The target is a 3H domain-containing protein from Clostridium.

Target sequence: MRAKGENIIATPDGYSLIEKNNRYRDVIVTKHSNEDLKREMEIIVKYGGIIEDVIISHSVYGEITGSIMVKNLNDLNKFLERYNSNDTIPLSMLTNGIHMHIISSIDKESMELIKKELKDEGFLI

Starting binder sequence: SSVVERVIEEFLKEHGSEVAREILYYALEEVKKGRKSKKEIYRELKKRAKREVPEEDVQIVLLLLIYILNYAN

Predicted structure:
């Protein structure tokens, strides 16, 4: 995971690159408590969404972009383990303000389902 | 690119003002021109956003600026 203002998208092998290029890409802006972070990401991956990047403008930590590439529940659990261990992104960066995710889905319809549930949970701004 | 412009328009539809539109499209043009550093563009437009964008939308505009500067090329 990369969170030091560097916009590096991992360029996977040909399979992964082709899959990435065929997806519907969008951006969401969310705000929620730290305890809701897992729920937010679960909603996205539940509909086949991939959480590719995070963008943060934090009053203390400044402007940060990072590639996270959470594609499923296994990736999510690993991300949360590192996140809670404070290896890369301090936990407080996501809980004290709004943040933006670059996400992709199989198609537009899946993205609309993601957005609807995030809105229903009160996470979407 | 078409994705970046679509994202901008989607957010402007719900959170937009004429000044927010001006700021975001100015950022997109300056990135394409490549004459100013991203840091210069952000600094200039952050000041303008804080001064002129409705307070409830400032954070969203700042996030979109960061998005444009890092993903428009």
């Amino acid at each position: 995971m990369r969170a030091k203002g560097e916009n590096i998208i991992a360029t996977p092998d040909g399979y992964s690159l082709i899959e990435k290029n065929n997806r519907y890409r969008d951006v969401i802006v969310t705000k929620h408590s730290n305890e809701d972070l897992k729920r937010e990401m679960e909603i996205i991956v539940k509909y086949g969404g991939i959480i590719e990047d995070v963008i943060i403008s934090h009053s203390v930590y400044g402007e940060i972009t990072g590639s996270i590439m959470v594609k499923n529940l296994n990736d999510l659990n690993k991300f949360l383990e590192r996140y809670n261990s404070n290896d890369t992104i301090p936990l407080s960066m996501l809980t004290n303000g709004i943040h933006m995710h670059i996400i992709s889905s199989i198609d537009k319809e899946s993205m609309e389902l993601i957005k609807k549930e995030l809105k229903d949970e009160g996470f979407l701004i | 690119s078409s994705v970046v412009e679509r994202v901008i328009e989607e957010f402007l539809k719900e959170h937009g003002s004429e000044v927010a539109r001006e700021i975001l499209y100015y950022a997109l043009e300056e990135v394409k021109k490549g004459r100013k550093s991203k840091k210069e563009i952000y600094r200039e437009l952050k000041k303008r956003a804080k001064r002129e964008v409705p307070e409830e939308d400032v954070q969203i505009v700042l996030l979109l600026l960061i998005y444009i500067l890092n993903y428009a090329n």

All structures and binding changes described here are computational predictions, not experimental observations.

## Round 1

The binder mutations Val7Ile, Glu29Lys and Tyr71Arg are predicted to impair binding severely, leaving no reliable pose. In the parent sequence, Val7 rests on target Val27, while Tyr71 hydrogen-bonds to target Asp53 and lies against Ile55 and Ile102. Losing that ring is a plausible but untested cause. The starting design remains the parent sequence.

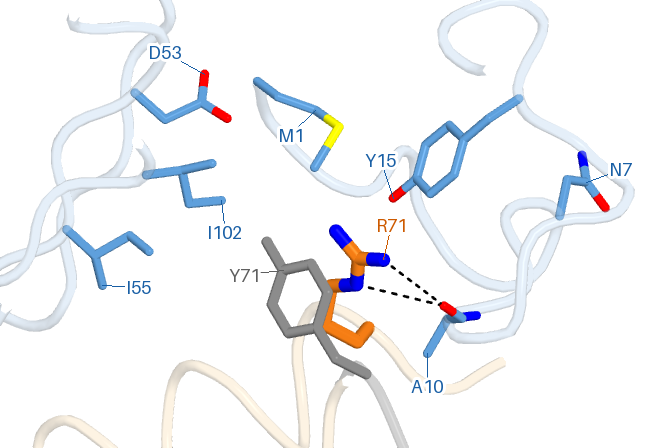
Tyr71Arg near target Asp53, Ile55 and Ile102, with the old side chain gray, the new one orange and target residues blue. Dashes in these pictures mark polar contacts in a single prediction; the discussion ignores those that don't recur across predictions.

## Round 2

Glu29Lys, Leu65Ile and Tyr71Ser greatly underperform in silico, again without a dependable pose. Binder Glu29 and Leu65 have no stable target contacts, which points to Tyr71, whose packing a small serine is unlikely to reproduce. However, both rounds also share Glu29Lys.

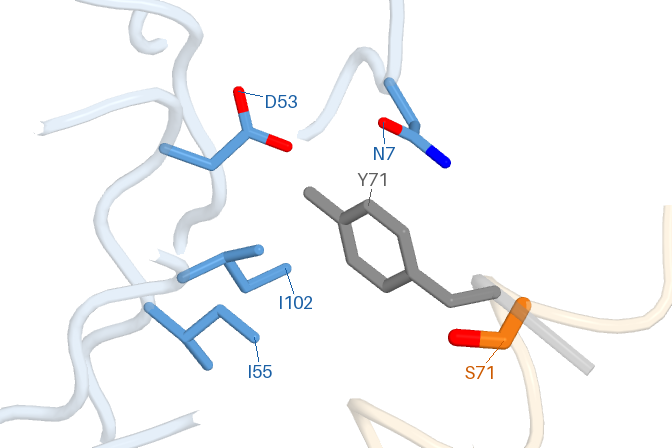
Tyr71Ser, laid onto the earlier pose, near target Asp53, Ile55 and Ile102.

## Round 3

With Arg6Lys, Ile66Phe and Tyr67Arg, the modelled interface deteriorates so far that placement is uncertain. Arg6 originally bonds with target Tyr24, Arg25 and Asp26, and Ile66 meets target Ile55, Ser57 and Glu63. Tyr67 covers target Val27, Ile55, Met100 and Ile102, a nonpolar strand surface that probably accommodates a charge poorly.

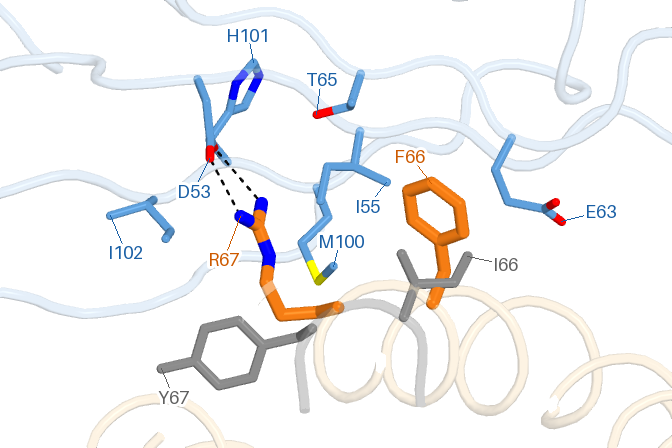
Tyr67Arg and Ile66Phe near target Ile55, Glu63, Met100 and Ile102.

## Round 4

Val3Glu and Leu62Asp are expected to enhance affinity. In helix 1, Glu3 packs against the oppositely charged target Arg25, which valine only grazed. In helix 4, Asp62 hydrogen-bonds to target Ser57, where leucine had no lasting contact. Binder Ile60 and Leu63 also reach target Val29. Either mutation could be responsible, and both enter the parent sequence.

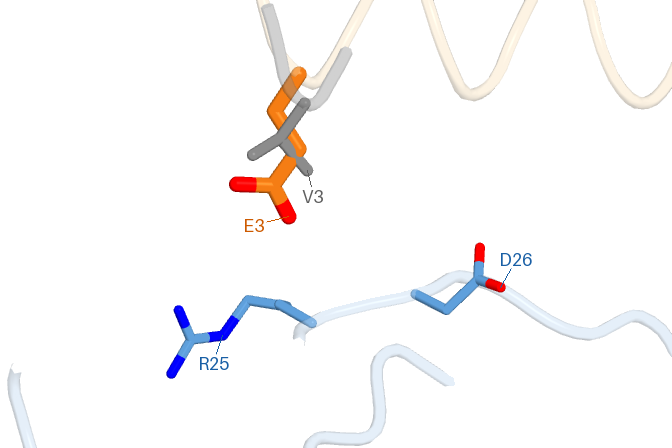
Val3Glu beside target Arg25 and Asp26.

## Round 5

Asn70Lys is predicted to impair binding. Lysine keeps asparagine's packing on target Thr65 and adds a hydrogen bond, but neighbouring Tyr71 loses target Ile55. That loss may outweigh the polar gain.

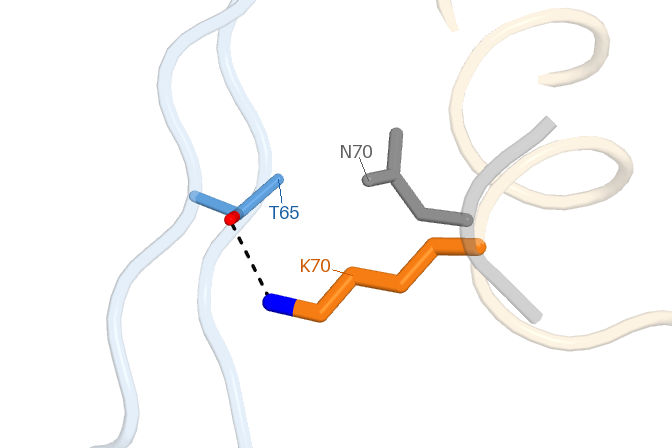
Asn70Lys beside target Thr65.

## Round 6

Val58Ala and Ile60Val leave predicted binding essentially unchanged and are not retained. Position 58 has no persistent target contact with either residue. The shorter Val60 only brushes target Val29, suggesting that isoleucine's packing there is dispensable.

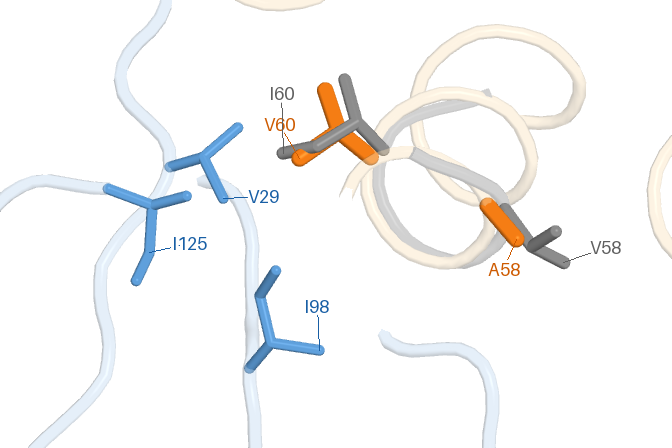
Ile60Val and Val58Ala, with target Val29, Ile98 and Ile125.

## Round 7

Glu10Asn, Ile60Val and Asn70Lys together underperform in silico. Asn10 gives up the salt bridge to target Lys115, and Val60 again loosens from target Val29. Lys70 pairs with target Glu63, but Tyr67 and Tyr71 lose packing on target Ile55 and Asp53, respectively. Asn70Lys, unfavorable alone, may explain part of the decline.

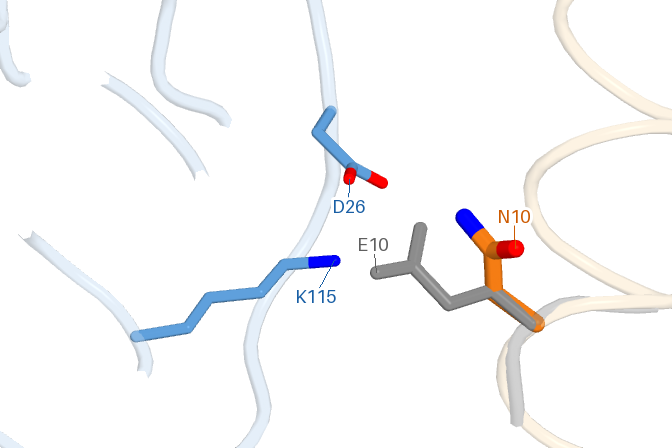
Glu10Asn near target Asp26 and Lys115, with the old binder laid onto the new pose.

## Round 8

His15Phe, Gln59Met and Leu63Phe are expected to reduce affinity sharply. Phe15 loses histidine's faint contact with target Ile125, while Met59 stays on target Ile98. Leu63 sits among target Val29, Ile55, Ile56, Ile98, His99 and Met100. Phenylalanine trades Val29 for Ser57, and binder Leu64 loses Met100, suggesting crowding.

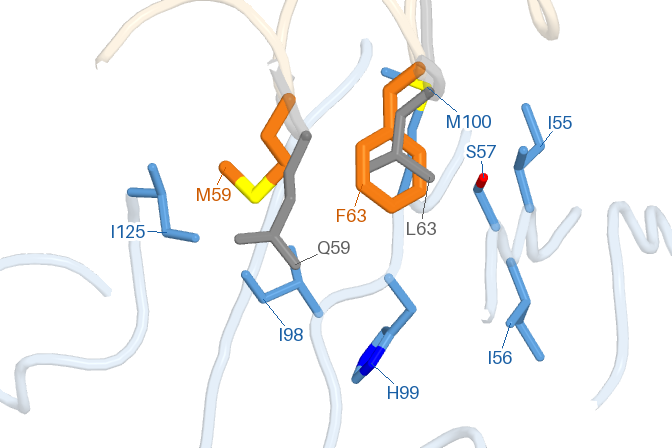
Leu63Phe and Gln59Met near target Ile55, Ile56, Ile98 and Met100.

## Round 9

The modelled interface deteriorates markedly with Tyr67Leu. Leucine retains target Met100 and Ile102 but misses Val27 and Ile55, and binder Phe11 loses target Val27 and Ile28. Hydrophobicity alone appears insufficient, as this site probably needs the reach of the ring.

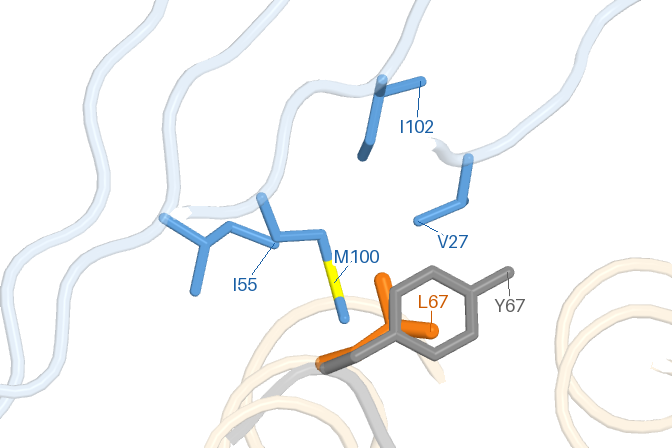
Tyr67Leu among target Val27, Ile55, Met100 and Ile102.

## Round 10

Leu63Phe alone is predicted to impair binding strongly. The ring keeps leucine's partners and adds target Ser57, yet binder Leu64 and Tyr67 both lose target Met100. The extra bulk seems to disturb neighbouring packing, and could by itself account for round 8.

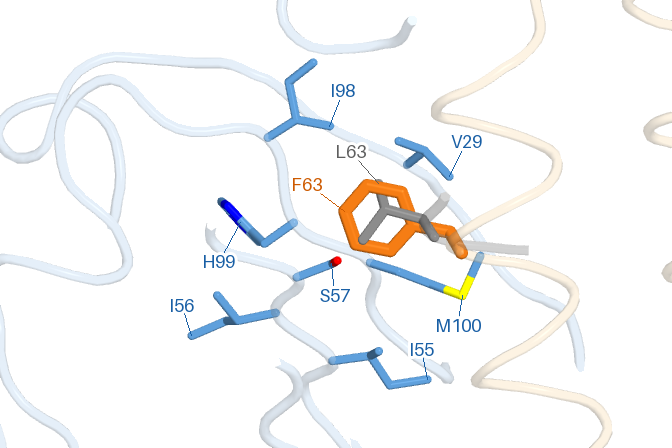
Leu63Phe among target Val29, Ile55, Ser57, Ile98 and Met100.

## Round 11

Asn70His performs about the same in silico and is not adopted. Histidine rests on target Thr65 as asparagine does. Unlike lysine, it is compact and mostly uncharged, which may spare the adjacent tyrosines.

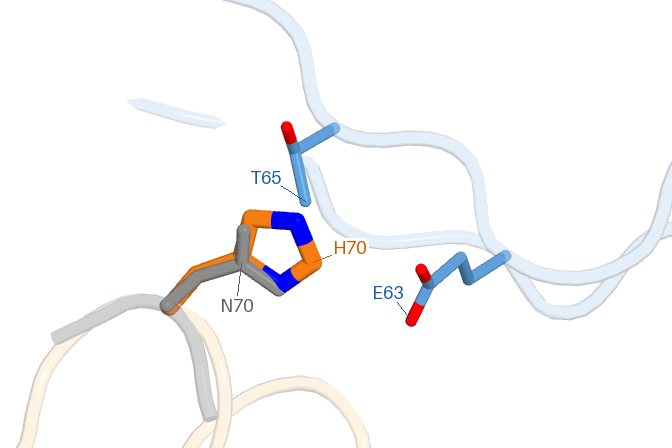
Asn70His near target Glu63 and Thr65.

## Round 12

Arg6Tyr has little effect on expected affinity, and the parent sequence stands. Tyrosine forfeits arginine's hydrogen bonds to target Tyr24 and the Arg25 backbone, along with its salt bridge to Asp26. Binder Glu10 also loses target Lys115. These polar links apparently contribute little net benefit, perhaps because water competes for them.

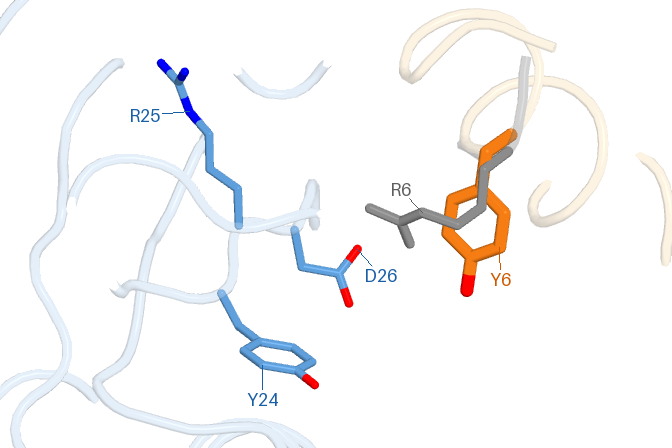
Arg6Tyr near target Tyr24, Arg25 and Asp26.

## Round 13

Asp62Pro and Leu63Ile underperform by a wide margin in silico. Proline removes the hydrogen bond to target Ser57 and may distort helix 4. Isoleucine, branched nearer the backbone than leucine, loses target Val29 and Ile56 while gaining Ser57. Their separate effects are unresolved.

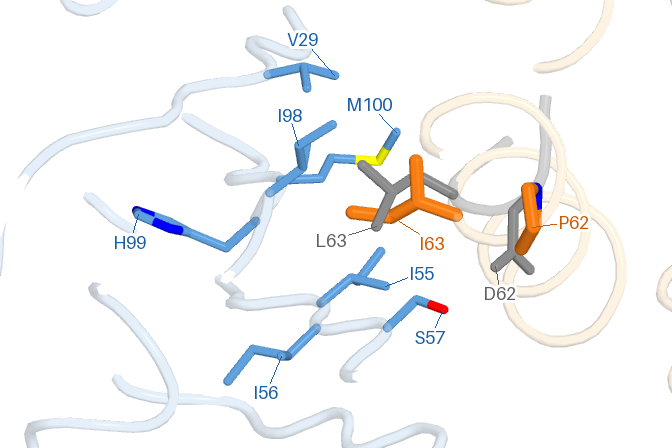
Leu63Ile and Asp62Pro near target Val29, Ile56, Ser57 and Met100.

## Round 14

With Leu12Ala, Val58Ala and Leu64Tyr, the modelled interface improves. Positions 12 and 58 make no steady target contact before or after. Tyr64 extends leucine's packing on target Met100 to Val27 and Val29, although the salt bridges from Arg6 and Glu10 disappear. Broader nonpolar coverage is the likeliest explanation, but is not tested separately. All three mutations join the parent sequence.

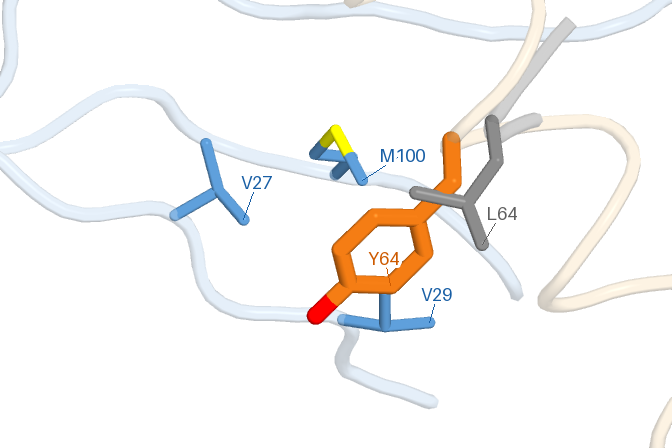
Leu64Tyr against target Val27, Val29 and Met100.

## Round 15

Glu3Val, Glu10Arg and Ile60Leu are expected to reduce affinity. Val3 loses the salt bridge that Glu3 now makes with target Arg25. Arg10 pairs with target Asp26 but approaches the positive Lys115. Leu60 adds target Ile98, while Leu63 loses target Val29 and Met100 and Tyr64 loses Val27. Poorer central packing may outweigh the gains.

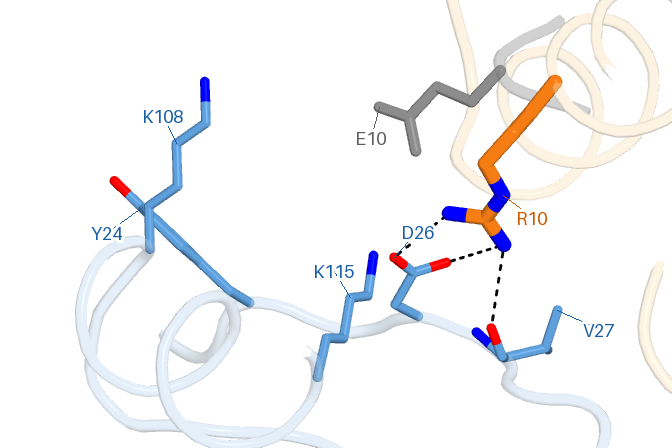
Glu10Arg near target Tyr24, Asp26, Val27 and Lys115.

## Round 16

Asp62Gln, Leu63Thr and Tyr71Val are predicted to impair binding substantially. Gln62 preserves the hydrogen bond to target Ser57, but Thr63 keeps only target Met100. Val71 loses target Asp53 and Ile55 and scarcely reaches Ile102. The smaller side chains probably leave the strand surface underfilled.

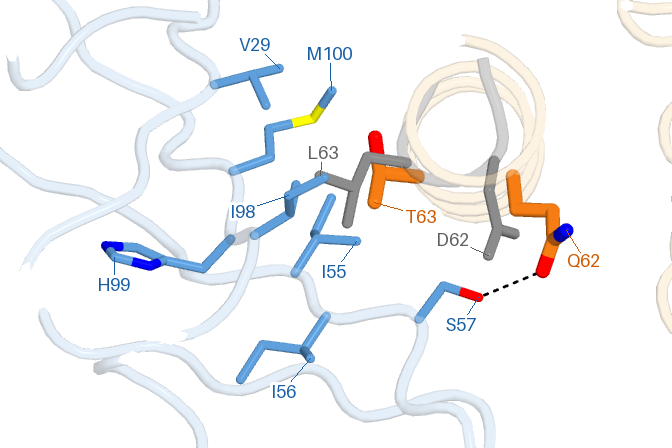
Leu63Thr and Asp62Gln near target Ile55, Ser57 and Met100.

## Round 17

Under Arg6Met, Val7Tyr and Tyr42Arg, the modelled interface deteriorates greatly. The pose shifts: Met6 loses target Tyr24 and Arg25, and Tyr7 lies only loosely near target Lys115, whereas valine packed on Val27. In helix 3, Arg42 turns a marginal contact with target Glu63 into a salt bridge. Since Arg6 was replaceable earlier, the bulk of Tyr7 is a plausible cause.

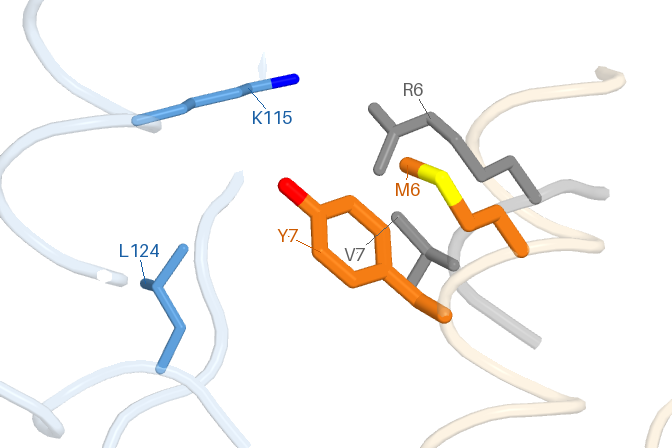
Val7Tyr and Arg6Met, with target Lys115 and Leu124 and the old binder laid onto the new pose.

## Round 18

Asp57Leu outperforms the parent sequence in silico and is carried forward. Neither residue contacts the target steadily, although binder Glu10 regains its salt bridge to target Lys115. Direct contacts do not explain the gain, which may reflect leucine's greater helix propensity or the removal of a negative charge.

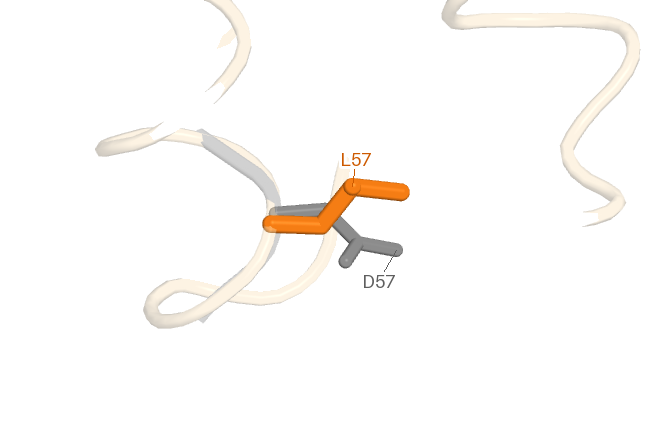
Asp57Leu, with no target residue close enough to be drawn.

## Round 19

Glu10Asp and Ile66Tyr are expected to reduce affinity considerably. The shorter Asp10 loses target Tyr24 and Lys115 while staying near the negative Asp26. Tyr66 keeps target Ile55 and Glu63 but exchanges Ser57 for Thr65, and binder Asp62 now lies close to the like-charged target Glu63. Repulsion and excess bulk could both contribute.

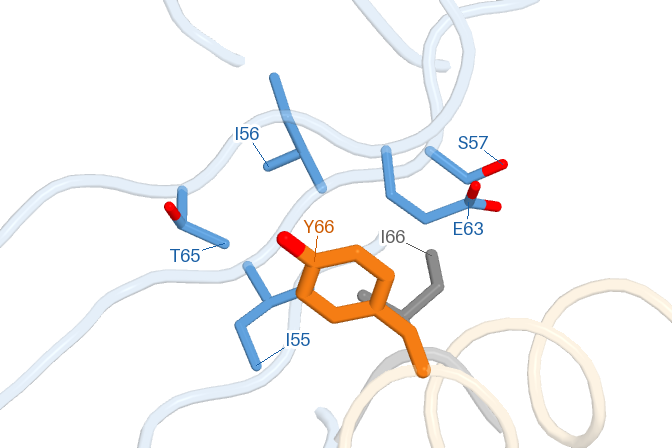
Ile66Tyr near target Ile55, Ser57, Glu63 and Thr65.

## Final design

The best design comes from round 18 and carries Val3Glu, Leu12Ala, Asp57Leu, Val58Ala, Leu62Asp and Leu64Tyr. It is predicted to bind far better than the starting design, with a confidently modelled interface.

Final binder sequence: SSEVERVIEEFAKEHGSEVAREILYYALEEVKKGRKSKKEIYRELKKRAKREVPEELAQIVDLYLIYILNYAN

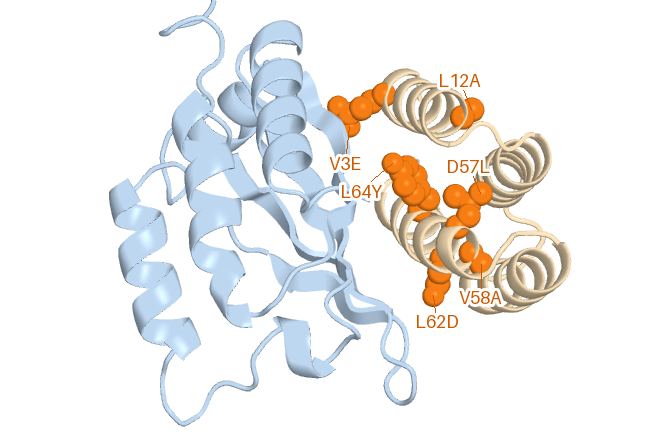
The final complex, with the target pale blue, the binder pale orange and side chains that differ from the start shown as orange spheres.

## What the predictions favor

The predictions favor close packing of binder helix 4 on the target's nonpolar strand surface, around Val27, Val29, Ile55, Met100 and Ile102. Single mutations give the clearest evidence: position 63 prefers leucine to bulkier phenylalanine, and position 67 prefers tyrosine to leucine. Combined mutations also support a broad tyrosine at 64, isoleucine rather than an aromatic ring at 66, and a tyrosine at 71 that both packs and hydrogen-bonds to target Asp53.

Around this core, the favored designs place Glu3 against target Arg25 and Asp62 against target Ser57, and keep a small Val7 and a Glu10 long enough to reach target Lys115. Leucine is preferred to aspartate at binder position 57 despite lacking steady target contact. Positions 6 and 60 tolerate some change, and position 70 accepts asparagine or histidine.

The predictions argue against lysine at 70, against enlarging or shrinking the residue at 63, and against removing the rings at 67 and 71. Extra hydrogen bonds and salt bridges do not appear to compensate for disturbed central packing.